The target was a DUF6233 domain-containing protein from Streptomyces.

Target sequence: MRTRRLPGRPPQPAPGWVVRPAPERRGRTVVHDAACRHAAGGGTELGTQEAMDALMRDGARACTDCDAAAVLVPALELGQGHG

Starting antibody Fv, with each chain numbered sequentially: VH: EVQLVQSGAEVKKPGASVKVSCKASGYDITKKATYWVRQAPGQGLEWIGEIDLELGTINFNEKFKSRATLTVDTSTSTAYLELSSLRSEDTAVYYCARGQRMDYWGQGTLVTVSS VL: DIQMTQSPSSLSASVGDRVTITCKASQNVGLVFAWFQQKPGKAPKGLIRSTSTLESGVPSRFSGSGSGTDFTLTISSLQPEDFATYYCQQGYSDPVTFGQGTKVEIK

A model of the two together, with the target as the first chain:
Amino acid sequence: MRTRRLPGRPPQPAPGWVVRPAPERRGRTVVHDAACRHAAGGGTELGTQEAMDALMRDGARACTDCDAAAVLVPALELGQGHG
Amino acid sequence: EVQLVQSGAEVKKPGASVKVSCKASGYDITKKATYWVRQAPGQGLEWIGEIDLELGTINFNEKFKSRATLTVDTSTSTAYLELSSLRSEDTAVYYCARGQRMDYWGQGTLVTVSS
Amino acid sequence: DIQMTQSPSSLSASVGDRVTITCKASQNVGLVFAWFQQKPGKAPKGLIRSTSTLESGVPSRFSGSGSGTDFTLTISSLQPEDFATYYCQQGYSDPVTFGQGTKVEIK
């Protein structure tokens, strides 16, 4: 159950993510910001770790029209660069 | 250094067509959608549609779908809106904007439709 | 079409005042909601995306809140450069629609 805003609370948590099938018919997927209009009305909601895991699968990509690519791709690269 | 530079103002008669250009610089036009929005004099903002080469989609406000065409010329990094069968109600400033965030906007193109 | 209704249509306030603008959607738009600022003769400028996320370069005196159908833009301490018209926008359902605008004038 997600916590909702209350007066005087700290800033809300970062938005979640949504994974959807890509328009291609090959089982490819696209990860979107939960507020992305291309994810409206569908898809599987993911937390940040789940979204990063989803991007590690073959045929996955991050949406460039919302924040998914800008946030998640650098995070994956930093983790890999430290490996 | 992201810029969207639009074509100049146009005056048209009812029934004509207009084609507005939007030249993108400072980013790859194929990696961000281009949105089109208009604003009639003294009025608010009205979405016309979007073209997204990355997603392979073109979406329209149904109000314009039969009269509007959205294209992108990737060799010149220029998006185009063509609106046909113009009416006086189409008099407006037409804007292009980058992506669903509309974080960068063109300067606007005034299209005046009058007899 | 989802109608976006802003309140008030206009307001006049003094520098330093707290200003609140509301926007009501006719249907649930989730978090796919934004605020824009437009000054006379200029294109609109994004202020807040995804309901509450400030766009880059937007002063922290601006904040957004709400969900579903009821949304609020707050300017905590109005400055002279905040004289503008403000628009809310939903992108949840096509067509993308904007509120009618709220004109903020400095006394």
């Amino acid at each position: 159950m997600r916590t909702r805003r209350l007066p005087g609370r700290p800033p809300q948590p970062a938005p979640g993510w949504v994974v959807r099938p890509a328009p291609e018919r090959r089982g490819r997927t696209v990860v979107h910001d939960a507020a992305c209009r291309h994810a409206a009305g569908g898809g599987t909601e993911l937390g940040t770790q789940e979204a990063m895991d989803a991007l590690m699968r073959d045929g996955a990509r991050a949406c460039t029209d919302c924040d998914a690519a800008a946030v998640l791709v650098p995070a994956l690269e930093l983790g890999q660069g430290h490996g | 250094e992201v810029q969207l530079v639009q074509s100049g103002a146009e005056v048209k008669k009812p029934g004509a067509s207009v084609k507005v250009s939007c030249k993108a610089s400072g980013y790859d036009i194929t990696k961000k959608a281009t949105y089109w929005v208009r604003q009639a004099p003294g009025q608010g903002l009205e979405w016309i549609g979007e073209i997204d080469l990355e997603l392979g989609t073109i979406n329209f406000n149904e109000k314009f779908k039969s009269r509007a065409t959205l294209t992108v010329d990737t060799s010149t990094s220029t998006a185009y809106l063509e609106l046909s069968s113009l009416r006086s109600e189409d008099t407006a400033v037409y804007y292009c904007a980058r992506g669903q965030r509309m974080d960068y906007w063109g300067q606007g193109t005034l299209v005046t439709v009058s007899s | 079409d989802i109608q976006m209704t802003q309140s008030p249509s206009s307001l006049s306030a003094s520098v330093g005042d707290r200003v609140t603008i509301t926007c009501k959607a006719s249907q649930n738009v989730g978090l796919v909601f934004a605020w824009f600022q437009q000054k006379p003769g200029k294109a609109p400028k994004g202020l807040i995306r995804s309901t509450s996320t400030l766009e880059s370069g937007v002063p922290s005196r601006f904040s957004g809140s709400g969900s579903g159908t009821d949304f609020t833009l707050t300017i905590s301490s109005l400055q002279p450069e905040d004289f503008a018209t403000y628009y809310c926008q939903q992108g949840y359902s096509d067509p993308v629609t904007f509120g009618q605008g709220t004109k903020v004038e400095i006394k």

All structures and binding outcomes described here were predicted from models of the complex, and none was measured.

The first candidate, heavy Glu50Phe with light Arg49Tyr, scored below the starting design, which remained the template. Heavy Glu50 had formed a salt bridge with target Arg37, and light Arg49, a framework residue, had formed one with target Asp67. Uncharged aromatic rings cannot replace these pairings. Their loss was a plausible cause, although the candidate could not be placed reliably on the target.

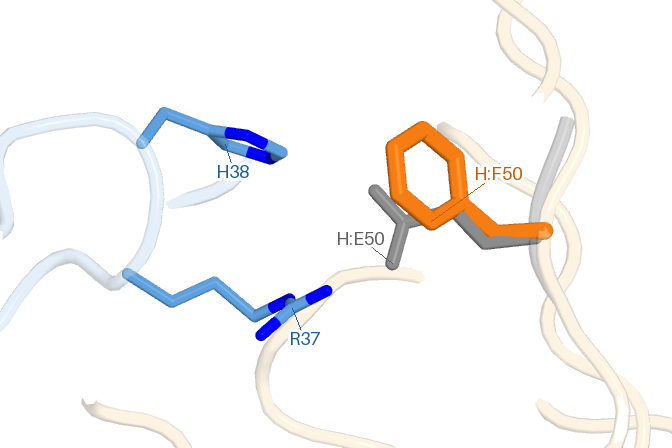
Heavy Glu50Phe is overlaid on the template's pose near target Arg37 and His38, with the old side chain gray, the new one orange and target residues blue. Here and below, any dashes link polar atoms that lie close in one sampled model; some don't hold up in repeat predictions, and the text doesn't count them.

With heavy Tyr35Asp and Glu54Lys, computed binding went down sharply. Tyr35 had packed against target Arg37 and hydrogen-bonded to it, whereas Glu54 had only grazed target Arg61 and Thr64. No dependable pose emerged. Aspartate might seem a natural partner for arginine, but it lacks the ring's packing surface, and the lysine may have been repelled by Arg61.

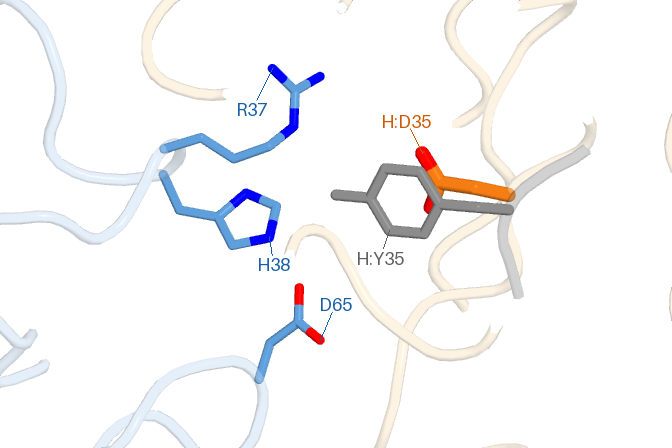
Heavy Tyr35Asp is overlaid on the template's pose near target Arg37, His38 and Asp65.

Light Val32Arg, Gly91Ser and Tyr92Met together scored level with the template and were not kept. Valine had packed against target Ala35 and Arg37; arginine lay against Ala35, Cys36 and Ala40 and hydrogen-bonded to the backbone of Ala34 and Cys36. However, light position 91 traded its backbone hydrogen bond to target Arg37 for packing, and methionine lost most of the tyrosine's contact with target Ala40. Gains and losses apparently canceled.

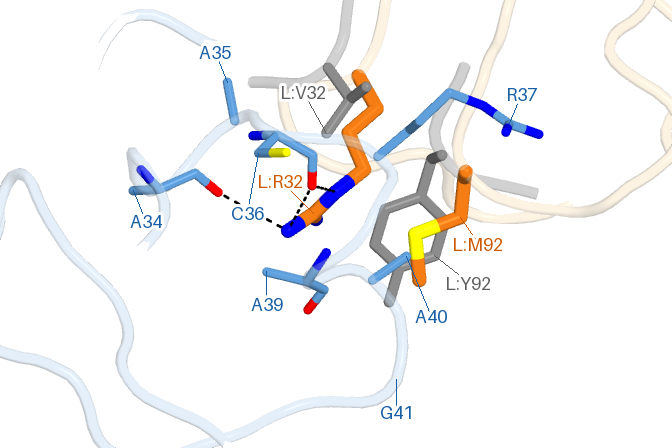
Light Val32Arg and Tyr92Met are shown beside target Ala35, Cys36, Arg37 and Ala40.

The pairing of heavy Glu54Thr and light Asp94Glu was expected to hurt. Heavy Glu54 had made only marginal contact, but light Asp94, in CDR-L3, had formed a salt bridge with target Arg37. Glutamate keeps the charge while reaching farther, which may have spoiled the fit. With the candidate's pose uncertain, that remained conjecture.

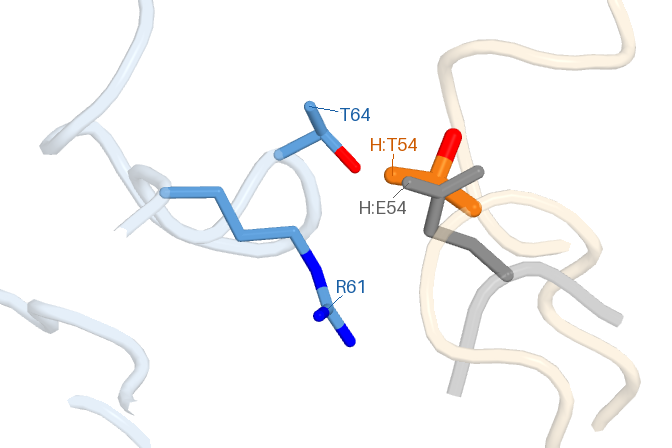
Heavy Glu54Thr is shown near target Arg61 and Thr64.

Heavy Arg101Thr with light Ser50Arg left computed binding about where it was, and the template stood. Threonine gave up the salt bridge from CDR-H3 to target Asp67. Meanwhile light position 50, previously just brushing target Ala35, packed against Ala35 and Asp33 and formed salt bridges with Asp33 and Asp67. This acidic patch seemed able to accept its positive partner from either chain.

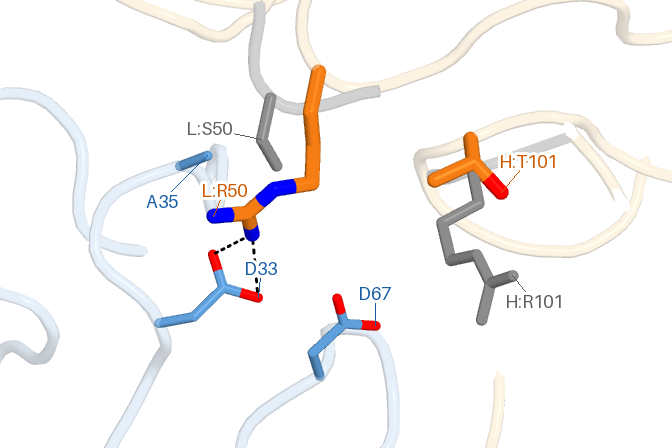
Light Ser50Arg and heavy Arg101Thr are shown with target Asp33, Ala35 and Asp67.

A candidate carrying heavy Ile58Lys, heavy Gln100Tyr and light Thr51Ile was expected to be a weaker binder. Of the replaced residues, only Gln100 had touched the target consistently, packing against Cys36, Arg37 and Asp65 and hydrogen-bonding to the latter two. A bulky ring may have crowded this central site, though the model settled on no trustworthy arrangement.

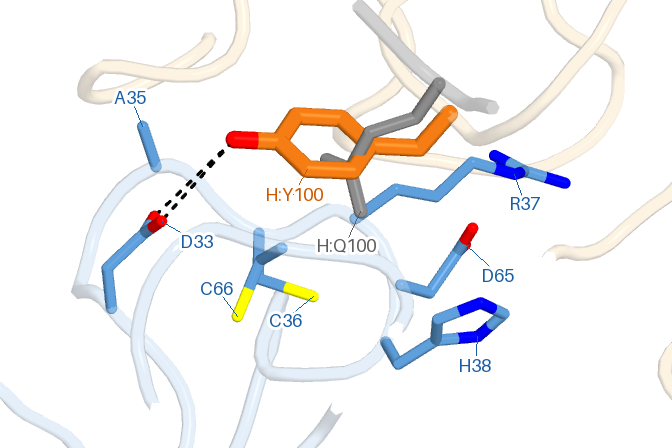
Heavy Gln100Tyr is shown among target Cys36, Arg37, His38 and Asp65.

Heavy Lys31His, heavy Asp52Lys and light Ser52Asp scored far below the template. Heavy Lys31 had made a backbone hydrogen bond to target Thr64, heavy Asp52 had sat near the like charge of target Asp65, and light Ser52 had made no lasting contact. Reversing the charge at heavy position 52 looked sensible, yet the combination yielded no reliable pose, and the old contacts did not explain the loss.

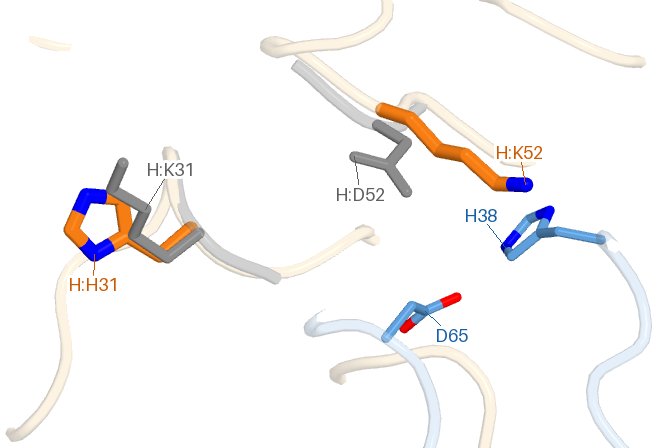
Heavy Lys31His and Asp52Lys are overlaid on the template's pose near target His38 and Asp65.

When heavy Gln100Asp was combined with light Val32Asn, the modelled interaction got much weaker. The candidate's placement was unresolved, but aspartate would bring a negative charge to where glutamine had hydrogen-bonded with target Asp65. Asparagine would also put a polar group where valine had packed against target Ala35 and Arg37.

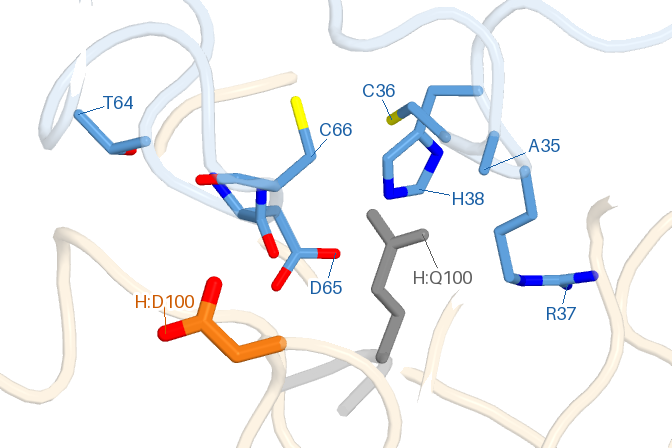
Heavy Gln100Asp is overlaid on the template's pose near target Cys36, Arg37, His38 and Asp65.

Heavy Asp52Tyr with light Val96Ile scored far above the starting design and became the template. In CDR-H2, the acid beside target Asp65 gave way to a ring that packed against His38, Cys63 and Asp65, with hydrogen bonds to Thr64 and the Asp65 backbone. Isoleucine turned a glancing contact with target Arg37 into packing. Nearby, heavy Leu55 shifted from target His38 to Val30, and heavy Gln100 lost some contact with Arg37 and Asp65. Replacing repulsion with a well-fitting ring was the likeliest source of the gain, although the two changes were not separated.

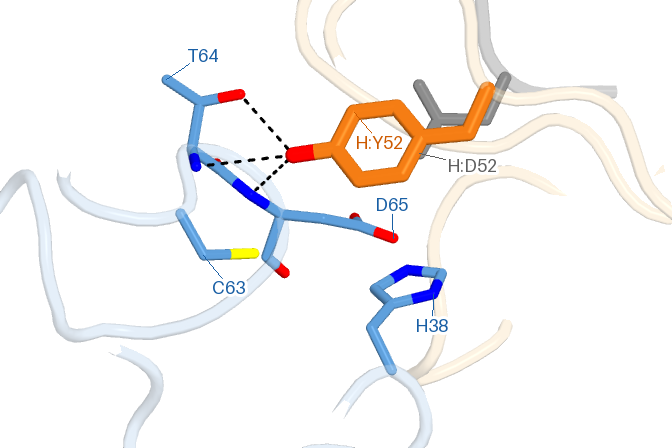
Heavy Asp52Tyr is shown with target His38, Cys63, Thr64 and Asp65.

On this new template, heavy Gln100Asp and light Val32Asn again sent computed binding steeply down. This time a pose was available. Heavy Asp100 kept the backbone hydrogen bond to target Asp65 but set its carboxylate near that residue's own, and lost glutamine's contacts with Cys36, Arg37 and His38. Light Asn32 only skimmed target Arg37, where valine had packed. Charge repulsion and looser packing probably both contributed.

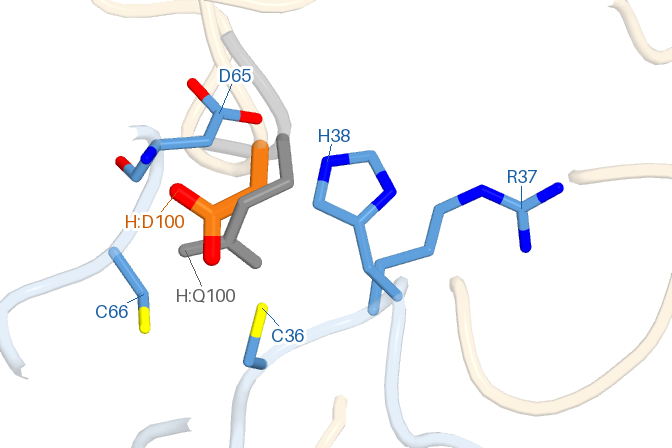
Heavy Gln100Asp is shown near target Arg37, His38 and Asp65, with the template overlaid on the new pose.

Heavy Leu55Asp and Gln100Ala made no appreciable difference to predicted binding and were set aside. Position 55 moved from target Val30 to Pro23, and heavy Glu54 gained a salt bridge with target Arg61, while heavy Tyr52 lost its contacts with Cys63 and Thr64. Of glutamine's interactions, alanine kept only the backbone hydrogen bond to target Asp65. The glutamine side chain thus appeared dispensable in this setting.

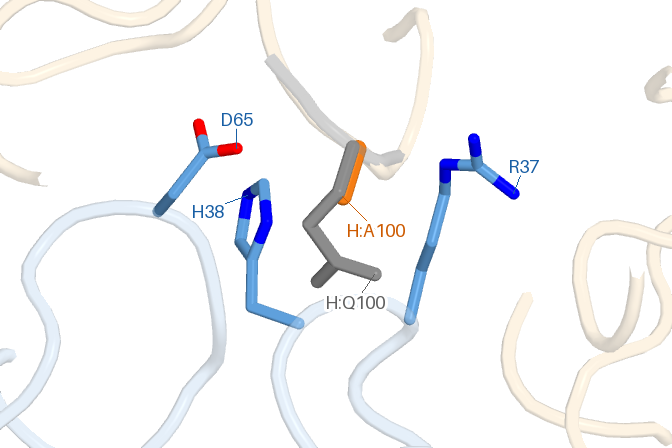
Heavy Gln100Ala is shown near target Arg37, His38 and Asp65, with the template overlaid on the new pose.

Heavy Lys31Tyr, heavy Tyr52Ser and light Leu31Tyr gave what was expected to be a much weaker binder, with no credible pose. Heavy Lys31 had contacted target Thr64, and light Leu31 had packed against target Ala34 and Ala35. Serine retains a hydroxyl but cannot span His38, Cys63 and Asp65 as heavy Tyr52 had. The result suggested that the ring mattered, though either new tyrosine could also have interfered.

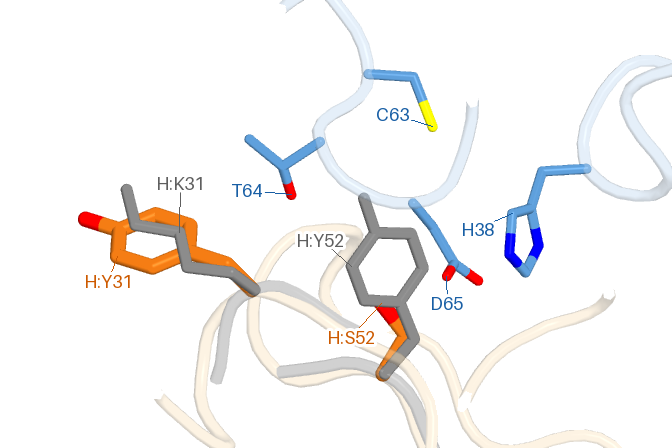
Heavy Tyr52Ser and Lys31Tyr are overlaid on the template's pose near target His38, Cys63, Thr64 and Asp65.

Computed binding went down with heavy Tyr35Arg and light Arg49Tyr. Heavy position 35 exchanged its packing and hydrogen bond with target Arg37 for a like-charge encounter, and light Gly91 lost its backbone hydrogen bond to the same arginine. Light Arg49 had only lightly touched target Asp67 in this template, and tyrosine made no stable contact. Disruption around Arg37 was therefore the more probable cause.

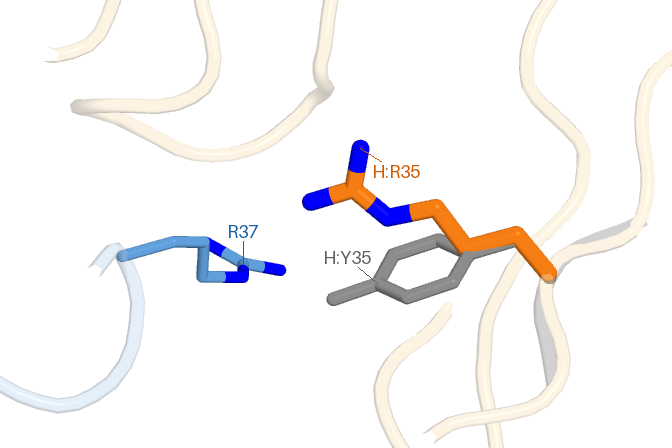
Heavy Tyr35Arg is shown beside target Arg37, with the template overlaid on the new pose.

Heavy Tyr35Phe, Leu55Glu and Gln100Ala strengthened the modelled interaction, and this candidate became the template. Phenylalanine still packed against target Arg37, suggesting that the ring mattered more than the hydroxyl. Glu55 left target Val30 for Pro23 and joined heavy Glu54 in forming salt bridges with target Arg61, despite the nearby negative charge of target Glu24. Ala100 packed against target His38 and kept the backbone hydrogen bond to Asp65. Since alanine with Asp55 had brought no gain, glutamate's longer reach or the phenylalanine may have made the difference.

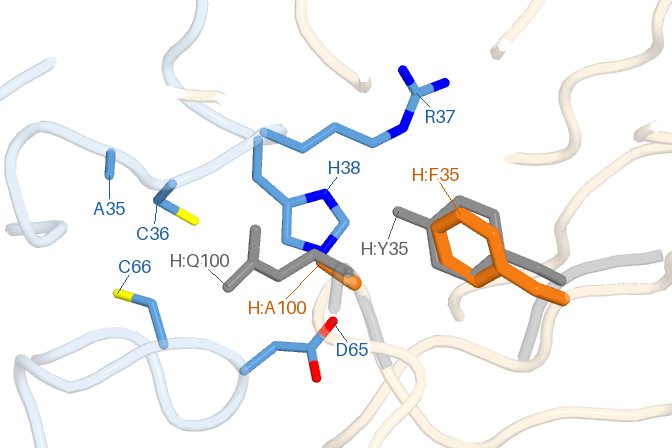
Heavy Gln100Ala and Tyr35Phe are shown near target Cys36, Arg37, His38 and Asp65.

The reversion heavy Ala100Gln, made with light Gly91Ala and Tyr92Arg, scored about the same as the template and was not adopted. Glutamine restored packing and hydrogen bonds around target Cys36, Arg37 and Asp65. However, light Ala91 lacked glycine's backbone hydrogen bond to target Arg37, and light Arg92 abandoned the tyrosine's packing against target Ala40 and Gly41. Any benefit from glutamine may have been offset in CDR-L3.

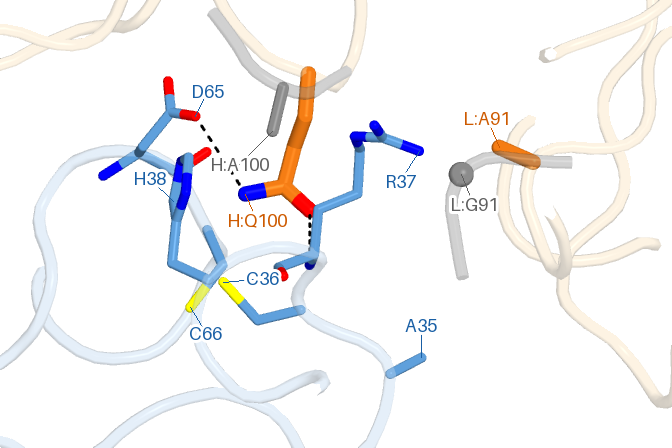
Heavy Ala100Gln and light Gly91Ala are shown near target Cys36, Arg37, His38 and Asp65.

Heavy Asn59Gly with light Leu31Trp was expected neither to help nor to hurt, so the template was retained. Glycine removed a faint contact with target Arg37. Tryptophan kept leucine's packing against target Ala35 and extended it to Gln12 and Pro13. There was evidently room for a large ring here, but the added surface brought no net predicted gain.

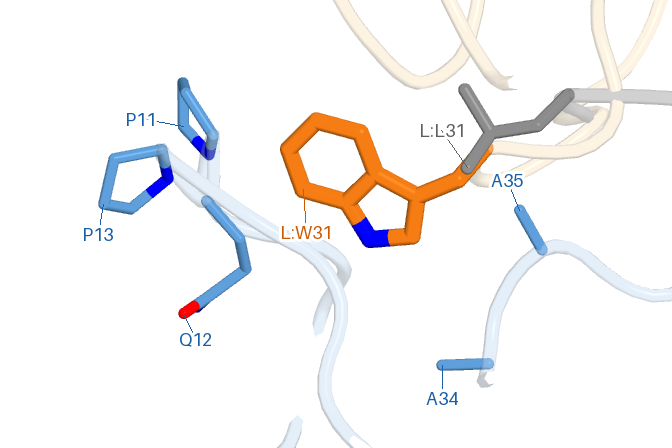
Light Leu31Trp is shown with target Gln12, Pro13 and Ala35.

Light Gly30Arg and Ile96Val raised computed binding, and both were carried into the template. Neither residue at light position 30 contacted the target consistently, and the return to valine reduced packing against target Arg37, so the contacts did not explain the improvement. Isoleucine was evidently not essential, which pointed to heavy Tyr52 as the main source of their earlier joint gain.

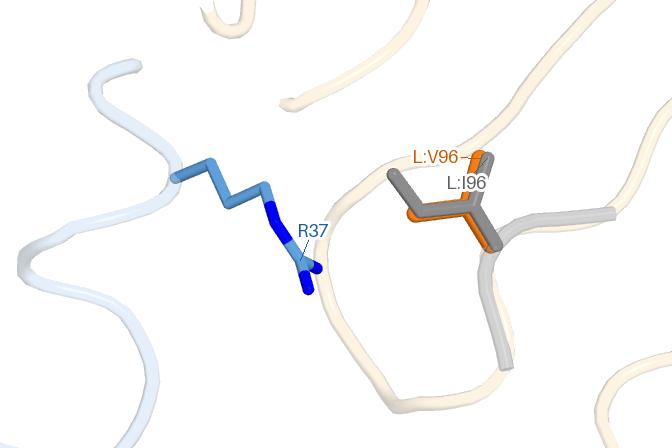
Light Ile96Val is shown beside target Arg37.

Heavy Gly99Arg with light Asp94Ser was expected to hurt severely, and no convincing pose was found. Heavy Gly99 had just touched target Asp65, and an arginine there may have been too large or too close to target Arg37. Serine also removed the charge with which light Asp94 had paired with Arg37.

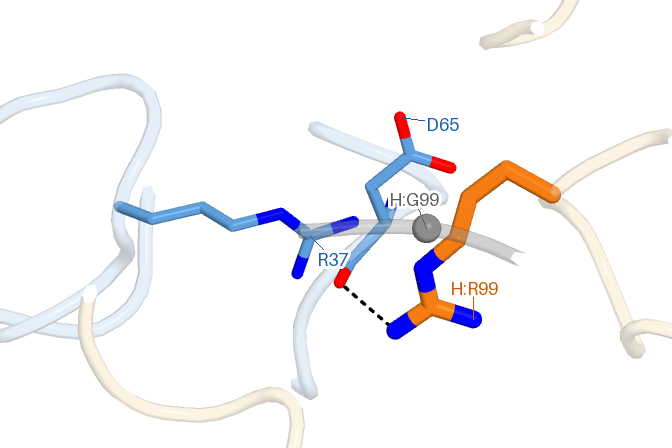
Heavy Gly99Arg is shown near target Arg37 and Asp65.

The best design overall combined heavy Tyr35Phe, Asp52Tyr, Leu55Glu and Gln100Ala with light Gly30Arg. It scored far above the starting design, and its interface was predicted with confidence.

Final sequence: VH: EVQLVQSGAEVKKPGASVKVSCKASGYDITKKATFWVRQAPGQGLEWIGEIYLEEGTINFNEKFKSRATLTVDTSTSTAYLELSSLRSEDTAVYYCARGARMDYWGQGTLVTVSS VL: DIQMTQSPSSLSASVGDRVTITCKASQNVRLVFAWFQQKPGKAPKGLIRSTSTLESGVPSRFSGSGSGTDFTLTISSLQPEDFATYYCQQGYSDPVTFGQGTKVEIK

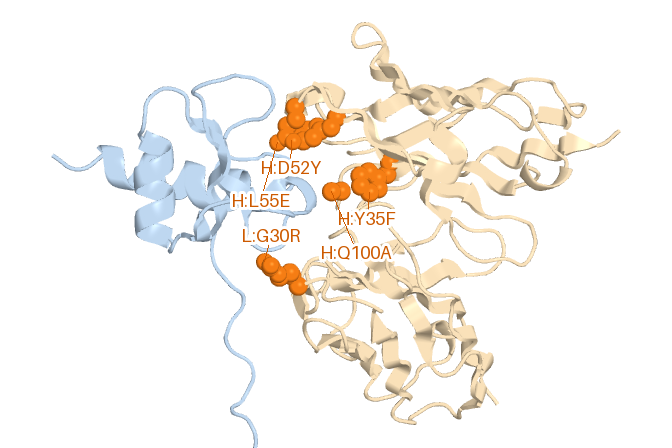
The final complex is shown with the target pale blue, the binder pale orange and side chains that differ from the start as orange spheres.

The predictions favored a binder built around target Arg37, with acids at heavy 50 and light 94, an aromatic ring at heavy 35 and a backbone hydrogen bond from light Gly91. Beside it, they favored tyrosine at heavy 52 against target His38, and a neutral residue of modest size, alanine or glutamine, at heavy 100. Backbone hydrogen bonds from heavy 31, 33 and 100 held the target's Thr64–Asp65 loop. At the margins, glutamates at heavy 54 and 55 met target Arg61, the latter also reaching Arg20, while heavy Arg101 and light Arg49 paired with target Asp67. Light Leu31, Val32 and Tyr92 supplied packing around target Ala35 and Ala40.

The predictions disfavored candidates that disturbed the acids around target Arg37, replaced the ring at heavy 35 with a charge, put lysine or serine at heavy 52, crowded heavy 99 or 100, or placed an acid next to target Asp65. Because every change was made in combination with others, these preferences were inferences from the series as a whole.